# A nanobody against a fungal profilin

The target is a profilin, an actin-binding protein, from Dothideomycetes fungi; the sequence used may cover only one domain of it. The site spans several loops, part of the strands and a helical stretch.

Target sequence: MREVVNAFKDKGDATGVKAVQSTGLHIAGEKFIVLKADERSLYGKKGREGIVIVKTTQALLVTHYPETVQPGAAANTVEQLADYLIGVGY

Starting nanobody (VHH): EVQLQASGGGLVQAGGSLRLSCAASGRTSSVHAMAWFRQAPGKEREFVTAINFFGDITSYTDSVKGRFTISRDNAKNTVYLEMNSLKPEDTAVYYCATRSSGSTYYWYKPAQYDYWGQGTQVTVSS

Co-folded model of the target and the binder:
């Protein structure tokens, strides 16, 4: 979780590219290739599986998706939940 | 801080084809969904199509389904609109737009988009 917090604090270069996009994101001893990292969202991949992390006002939504789930479907689900939580103050 | 540059418009006969491009620059890490809207003279800006970051979720307004195809190239921060079987009613200024949310929540609404391109004119003659 420290890497995740640091990734969100990282403002990145002039185009917004963050350090984790080069180093990867390490969670529970596993390395994820970072496909996207911005102010609110981190998308990581390990093989055909992945992780979607979205920051709200008060929380981090951390989701793992198996190879049977389309990455965009997983990301959309988490992002919609994040939008809802932000809208109600979380 | 995101700039969008639309291109590829022009004059084409009915039944013809055009390919629009929209390149993003600036703080492109903030770009999630990308969309095309269009505006004909005297009309409100209307949704045409949108695509998510991964490119695996798309939406099209009914009048363009089967004729238009949206795609994106994230390495180039560019979205494309392939327009086939063009009709005179497709005549409009086409605007690309981007939003920072990764969700599809109301992404057919112009108010959901943070950055807009200057537009490119498409004119379809009969």
């Amino acid at each position: 979780m420290r890497e995740v917090v640091n990734a969100f604090k990282d403002k990145g270069d002039a185009t917004g590219v963050k350090a984790v996009q080069s180093t990867g994101l390490h969670i529970a001893g596993e390395k994820f290739i970072v496909l996207k990292a911005d102010e609110r969202s981190l998308y990581g991949k390990k093989g055909r599986e992945g992780i979607v992390i979205v920051k709200t006002t008060q929380a981090l939504l951390v989701t793992h998706y198996p190879e049977t789930v389309q990455p965009g479907a997983a990301a959309n689900t988490v992002e919609q939940l994040a939008d809802y939580l932000i809208g109600v103050g979380y | 801080e995101v700039q969008l540059q639309a291109s590829g418009g022009g004059l084409v006969q009915a039944g013809g084809s055009l390919r629009l491009s929209c390149a993003a620059s600036g703080r492109t890490s903030s770009v999630h969904a990308m969309a095309w809207f269009r505006q004909a003279p005297g009309k409100e800006r209307e949704f045409v199509t949108a695509i998510n970051f991964f490119g695996d979720i798309t939406s099209y307004t009914d009048s363009v389904k089967g004729r238009f195809t949206i795609s994106r190239d994230n390495a180039k921060n560019t979205v494309y609109l392939e327009m086939n079987s063009l009709k005179p009613e497709d005549t409009a200024v086409y605007y690309c737009a981007t939003r920072s949310s990764g969700s599809t929540y109301y992404w057919y609404k112009p108010a959901q988009y943070d950055y807009w391109g200057q537009g490119t004119q498409v004119t379809v003659s009969s």

Structures and binding changes alike are predictions from computation, and none has been observed experimentally. Residues are numbered sequentially along each chain, without an antibody numbering scheme.

At the outset, the binder's CDR1 loop lies along target Thr15, Gly16 and Lys36. CDR2 covers the surface from target Leu35 and Tyr43 to Gly72, and CDR3 reaches target Asn76, Gln80 and Asp83. Every mutation is in the binder, and each round is compared with the reference, the best design so far.

## The CDR2 aromatics and the flanking loops

Round 1. What happens with Thr28 to Leu, Ser30 to Asn and Phe53 to Gln?

Prediction: The modelled interface deteriorates sharply, and no reliable pose emerges. Thr28 bonds to target Thr15 backbone to backbone, and Ser30 only grazes the target. Phe53 rests against target Leu35, Lys36 and Tyr43, so losing its ring is a plausible cause, though the mutations cannot be separated.

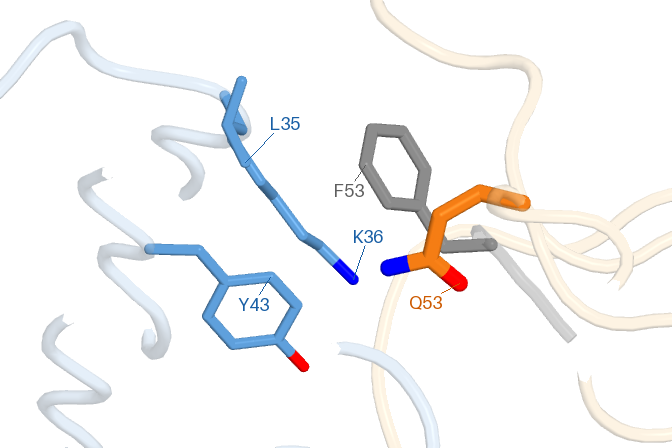
Phe53 to Gln beside target Leu35, Lys36 and Tyr43, with the old side chain gray, the new one orange and target residues blue. Here and below, any dashes link polar atoms that lie close in one sampled model; the discussion ignores those that don't recur across predictions.

Round 2. How does the design fare with Val31 to Ile, Phe54 to Tyr and Thr104 to Leu?

Prediction: It ranks better and becomes the reference. Ile31 keeps the backbone hydrogen bond to target Lys36. Tyr54 still lies against target Tyr43, Pro71 and Gly72, though no longer Ala75. Leu104 retains packing and a backbone bond with target Asn76 but gives up threonine's side-chain bonds to Asn76 and Gln80. Elsewhere, binder Asp56 gains contact with target Gln70, while binder Arg27 loses its salt bridge to target Glu39. No single mutation can be credited.

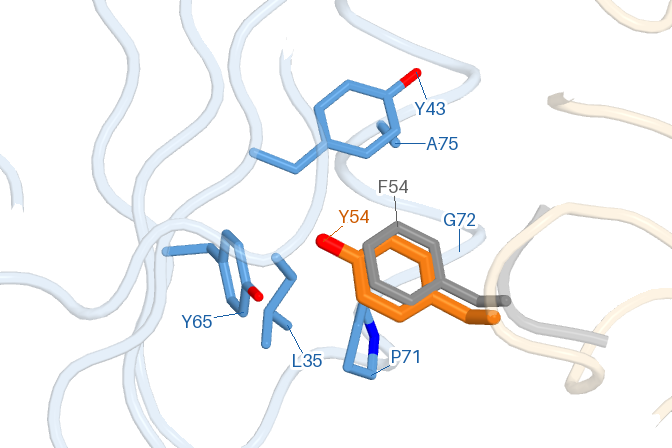
Phe54 to Tyr among target Leu35, Tyr43, Tyr65, Pro71, Gly72 and Ala75.

Round 3. What follows from Arg27 to Pro, Asp56 to Glu and Ser101 to Phe?

Prediction: Binding is predicted to be severely impaired, with no dependable pose. All three original residues hydrogen-bond to the target: Arg27 to the Lys11 and Asp13 backbone, Asp56 to Gln70 and Gly72, and Ser101 to Asp38 and Ser41. Proline lacks arginine's donors, glutamate lengthens the reach, and phenylalanine puts bulk in a polar spot. Any could contribute.

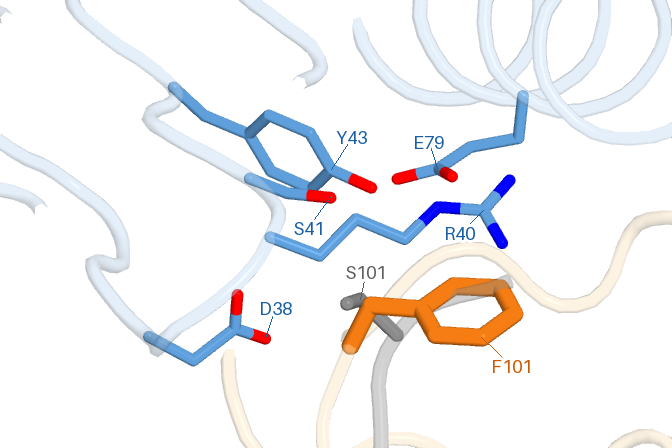
Ser101 to Phe near target Asp38, Arg40, Ser41, Tyr43 and Glu79.

Round 4. What does Tyr54 to Leu do on its own?

Prediction: The design ranks far worse. Leucine keeps only Pro71 of tyrosine's target partners, losing Tyr43 and Gly72, and binder Ser101 loses hydrogen bonds to target Asp38 and Ser41. Hydrophobicity alone seems insufficient; a broad, flat ring probably spans this surface better.

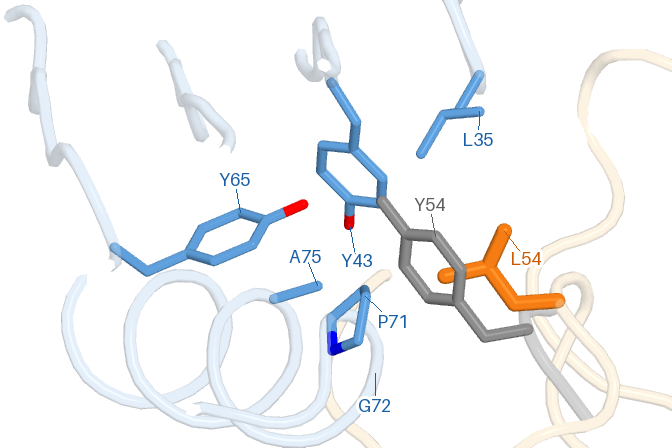
Tyr54 to Leu with target Leu35, Tyr43, Tyr65, Pro71, Gly72 and Ala75.

Round 5. And Tyr54 to Arg?

Prediction: This is predicted to destabilize the complex greatly, leaving the pose unresolved. Arginine is long enough, but it brings flexibility and charge to the largely nonpolar patch at target Tyr43, Pro71 and Gly72. Together with round 4, this suggests a preference for an aromatic ring.

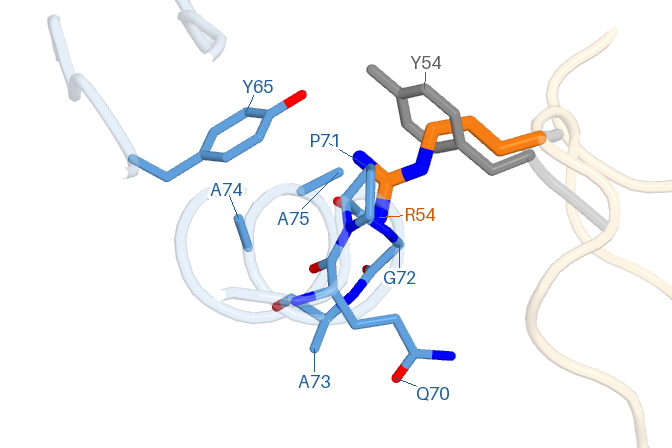
Tyr54 to Arg, laid onto the earlier pose, near target Tyr65 and Gln70 through Ala75.

## The margins of the site

Round 6. What is the effect of Asp114 to Ala, in CDR3?

Prediction: The modelled interface improves, and this becomes the reference. Neither residue makes steady contact with the target. Elsewhere, binder Arg27 trades contacts with target Asp13 and Thr15 for the Glu39 salt bridge, binder Ser103 regains packing on target Glu79, and binder Ser101 loses a bond to target Asp38. Removing a negative charge may suit this acidic site, but that is an inference.

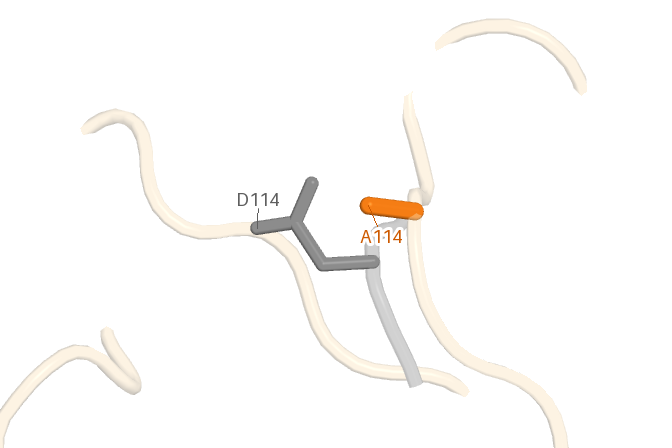
Asp114 to Ala, with no target residue close enough to draw.

Round 7. How does Gly26 to Ala compare?

Prediction: It ranks worse. Either residue only brushes target Thr15, yet neighboring binder Arg27 loses its links to target Lys11 and Glu39, and binder Ser29 loses its backbone pairing with Thr15. Glycine may permit a CDR1 shape that alanine disfavors.

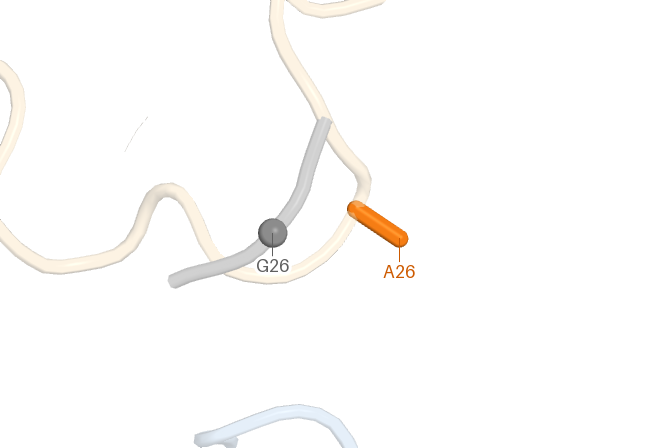
Gly26 to Ala, with the old binder laid onto the new pose and no target residue near enough to show.

Round 8. What about Lys109 to Arg?

Prediction: The ranking is essentially unchanged, and the reference stays. The mutation preserves the charge at a CDR3 position with no lasting target contact.

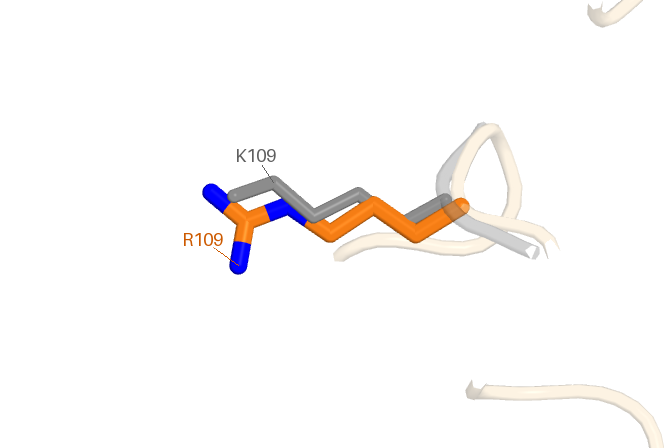
Lys109 to Arg, with no target residue in drawing range.

## CDR1 and the target's loops

Round 9. What comes of Arg27 to Ile, Ser29 to Pro and Asp56 to Asn?

Prediction: The design ranks far worse and yields no trustworthy pose. Isoleucine cannot form Arg27's salt bridge to target Glu39. Ser29 hydrogen-bonds to target Thr15, Gly16 and Lys36, and proline has neither its hydroxyl nor its backbone NH. Asn56 removes a charge beside target Gly72. The CDR1 changes look costly, but neither is isolated.

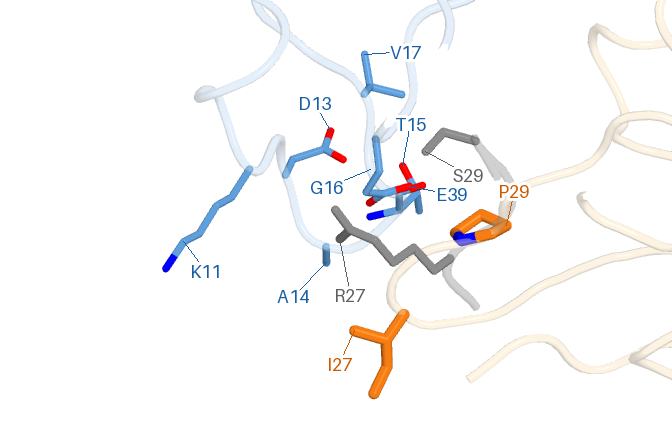
Ser29 to Pro and Arg27 to Ile, laid onto the earlier pose, beside target Lys11, Asp13 through Val17, and Glu39.

Round 10. How do Arg27 to Glu, Ser30 to Arg and Gly102 to Thr fare together?

Prediction: They are predicted to impair binding heavily, and the pose is uncertain. Glu27 would put a negative charge where arginine pairs with target Glu39. Ser30 skims target Lys36, Asp38 and Glu39, and Gly102 skims target Tyr43, Asn76 and Glu79, so larger residues may crowd either spot.

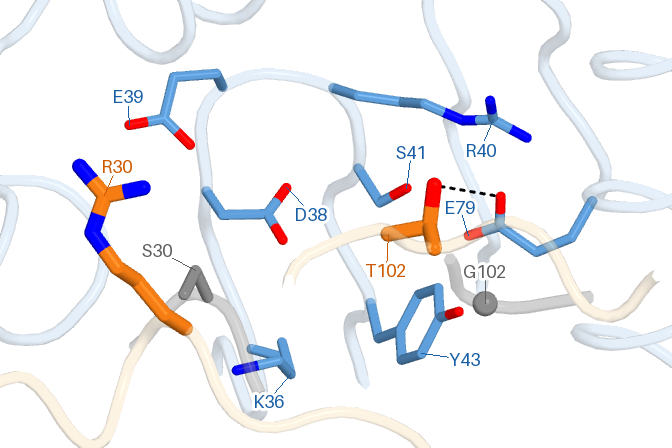
Gly102 to Thr and Ser30 to Arg near target Lys36, Asp38 through Ser41, Tyr43 and Glu79.

## The helical side and the strands

Round 11. What happens with Asp56 to His and Leu104 to Asn?

Prediction: The modelled interface deteriorates greatly. His56 leans on target Gly72 and Asn76 but lacks aspartate's hydrogen bonds to Gln70 and Gly72. Asn104 lets go of target Asn76 and only grazes Asp83, while binder Ile57 loses target Gly72. Both mutations appear to loosen the hold on the helix.

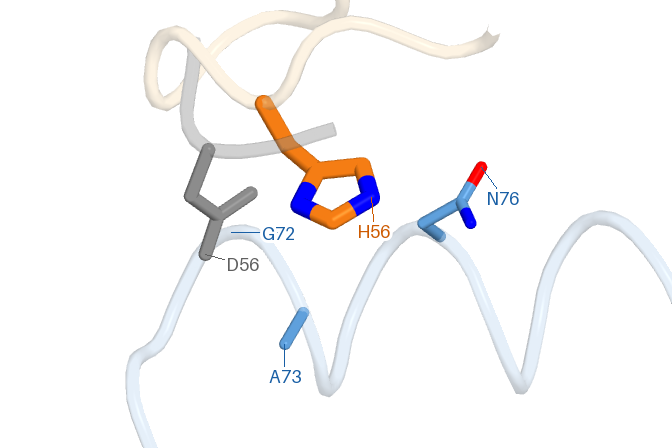
Asp56 to His near target Gly72, Ala73 and Asn76, with the old binder laid onto the new pose.

Round 12. What results from Ser30 to Arg, Phe53 to Leu and Ser103 to Asp?

Prediction: The combination is predicted to destabilize the complex strongly, without a credible pose. Arg30 adds bulk at a marginal contact, and Leu53 removes the ring covering target Leu35, Lys36 and Tyr43. Ser103 sits against target Glu79 and Gln80, where aspartate could be repelled by Glu79 and nearby Asp83. Their separate effects are unknown.

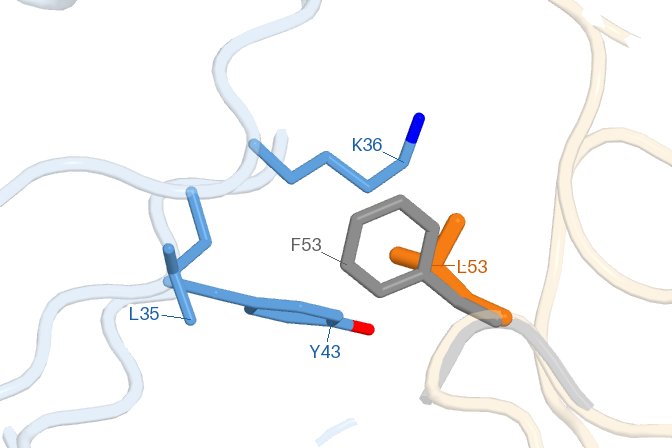
Phe53 to Leu, laid onto the earlier pose, against target Leu35, Lys36 and Tyr43.

Round 13. And Ser103 to Asn with Tyr108 to Gln?

Prediction: The pair is predicted to improve binding, and this design becomes the reference. Asn103 keeps the packing on target Glu79 and Gln80 and adds a hydrogen bond to Asp83, as a neutral amide donor can. Position 108 has no steady target contact before or after. The new bond is a likely explanation, though Gln108 may contribute indirectly.

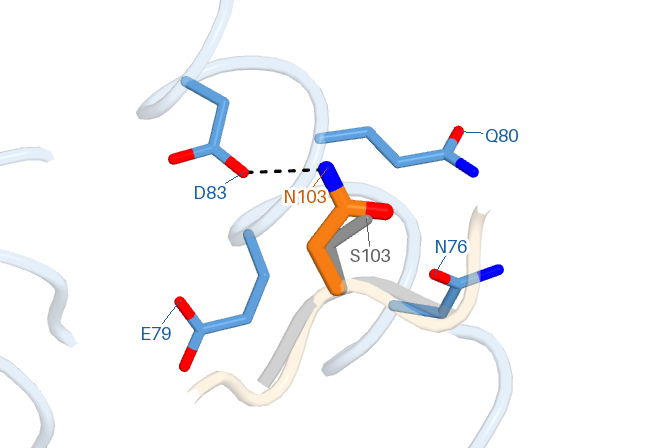
Ser103 to Asn beside target Asn76, Glu79, Gln80 and Asp83.

## Around the rim of the interface

Round 14. What does Lys109 to Arg do in this new background?

Prediction: Again the modelled interface is about the same, and the mutation is not kept. Neither side chain engages the target consistently.

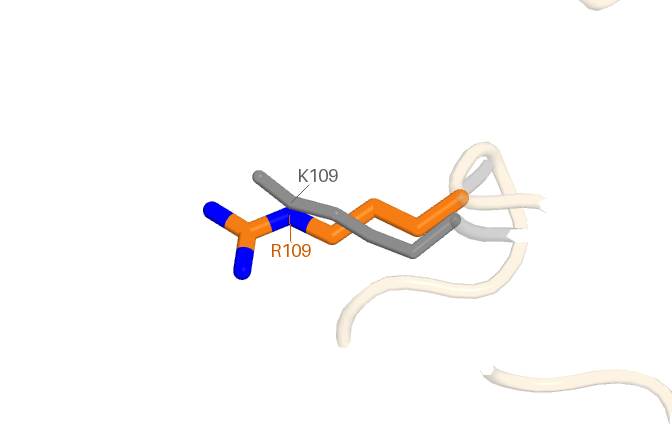
Lys109 to Arg, with no target residue close enough to appear.

Round 15. What is the effect of Ile31 to Gln?

Prediction: The design ranks far worse. The backbone bond to target Lys36 survives, so the contacts do not explain the drop. A branched nonpolar residue, such as isoleucine or the original valine, may support CDR1 from within.

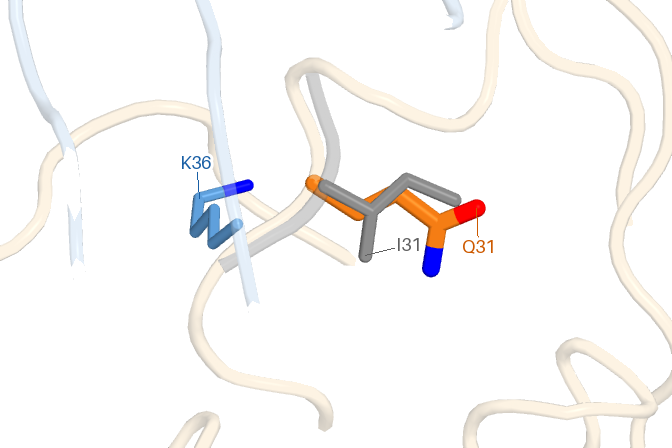
Ile31 to Gln next to target Lys36.

Round 16. What follows from Gly26 to Asp, Ile57 to Gln and Leu104 to Val?

Prediction: The modelled interface deteriorates sharply. Asp26 loses glycine's light touch on the target, and binder Arg27 detaches from target Lys11, Gly16 and Glu39, echoing round 7. Gln57 exchanges packing on target Gly72 for a hydrogen bond to Asn76, while the shorter Val104 loses Asn76 altogether. New contacts, from binder His32 to target Tyr43 and binder Tyr105 to target Gln80, apparently do not compensate.

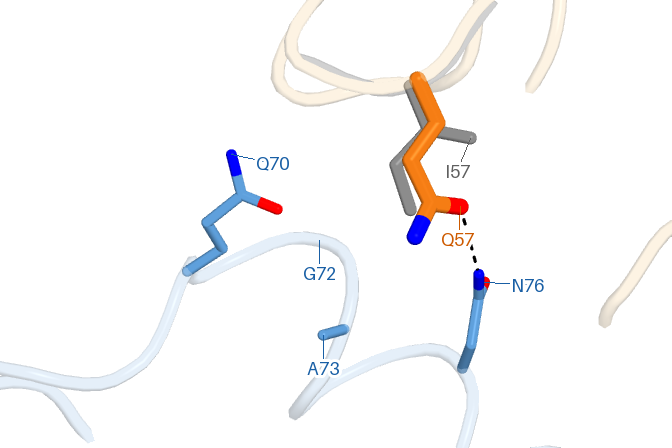
Ile57 to Gln near target Gln70, Gly72, Ala73 and Asn76.

Round 17. How does Gln112 to Phe fare?

Prediction: It ranks about level with the reference and is not adopted. Like the glutamine, the new CDR3 ring finds no steady partner on the target.

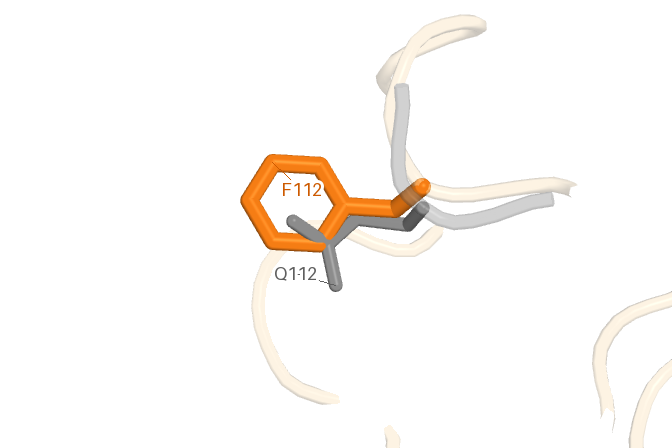
Gln112 to Phe, with no target residue near enough to draw.

## What this target wants from a binder

The best design comes from round 13 and carries Val31 to Ile, Phe54 to Tyr, Ser103 to Asn, Thr104 to Leu, Tyr108 to Gln and Asp114 to Ala. It ranks far better than the start, with a confidently predicted interface.

Final nanobody: EVQLQASGGGLVQAGGSLRLSCAASGRTSSIHAMAWFRQAPGKEREFVTAINFYGDITSYTDSVKGRFTISRDNAKNTVYLEMNSLKPEDTAVYYCATRSSGNLYYWQKPAQYAYWGQGTQVTVSS

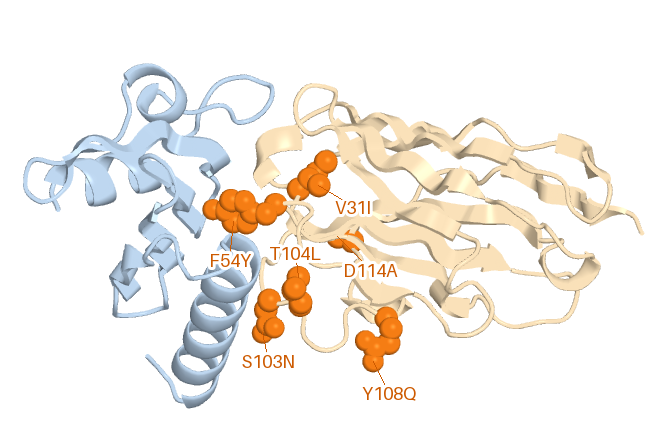
The whole final complex, with the target pale blue, the binder pale orange and side chains that differ from the start as orange spheres.

The predictions favor aromatic rings at binder positions 53 and 54, over target Leu35, Lys36, Tyr43, Pro71 and Gly72, with the clearest evidence at 54. In CDR1 they favor glycine at 26 and a branched nonpolar residue at 31. Binder Arg27 pairs with target Glu39, Thr28 and Ser29 bond to the target's Thr15 loop, and His32 bonds to target Asp38.

On the helical side, the favored design has Asp56 and Ile57 at target Gly72, Leu104 against target Asn76, and a neutral donor at 103 facing target Asp83. Support for these, and for positions 27 to 29 and 53, comes only from combined mutations. Away from direct contact, alanine is preferred to aspartate at 114, while the mutations tried at 109 and 112 make little difference.

The predictions argue against losing the ring at 54, replacing Gly26 or putting glutamine at 31. More tentatively, they disfavor proline in CDR1, extra bulk at 30, 101 or 102, and acidic side chains facing the target's own carboxylates.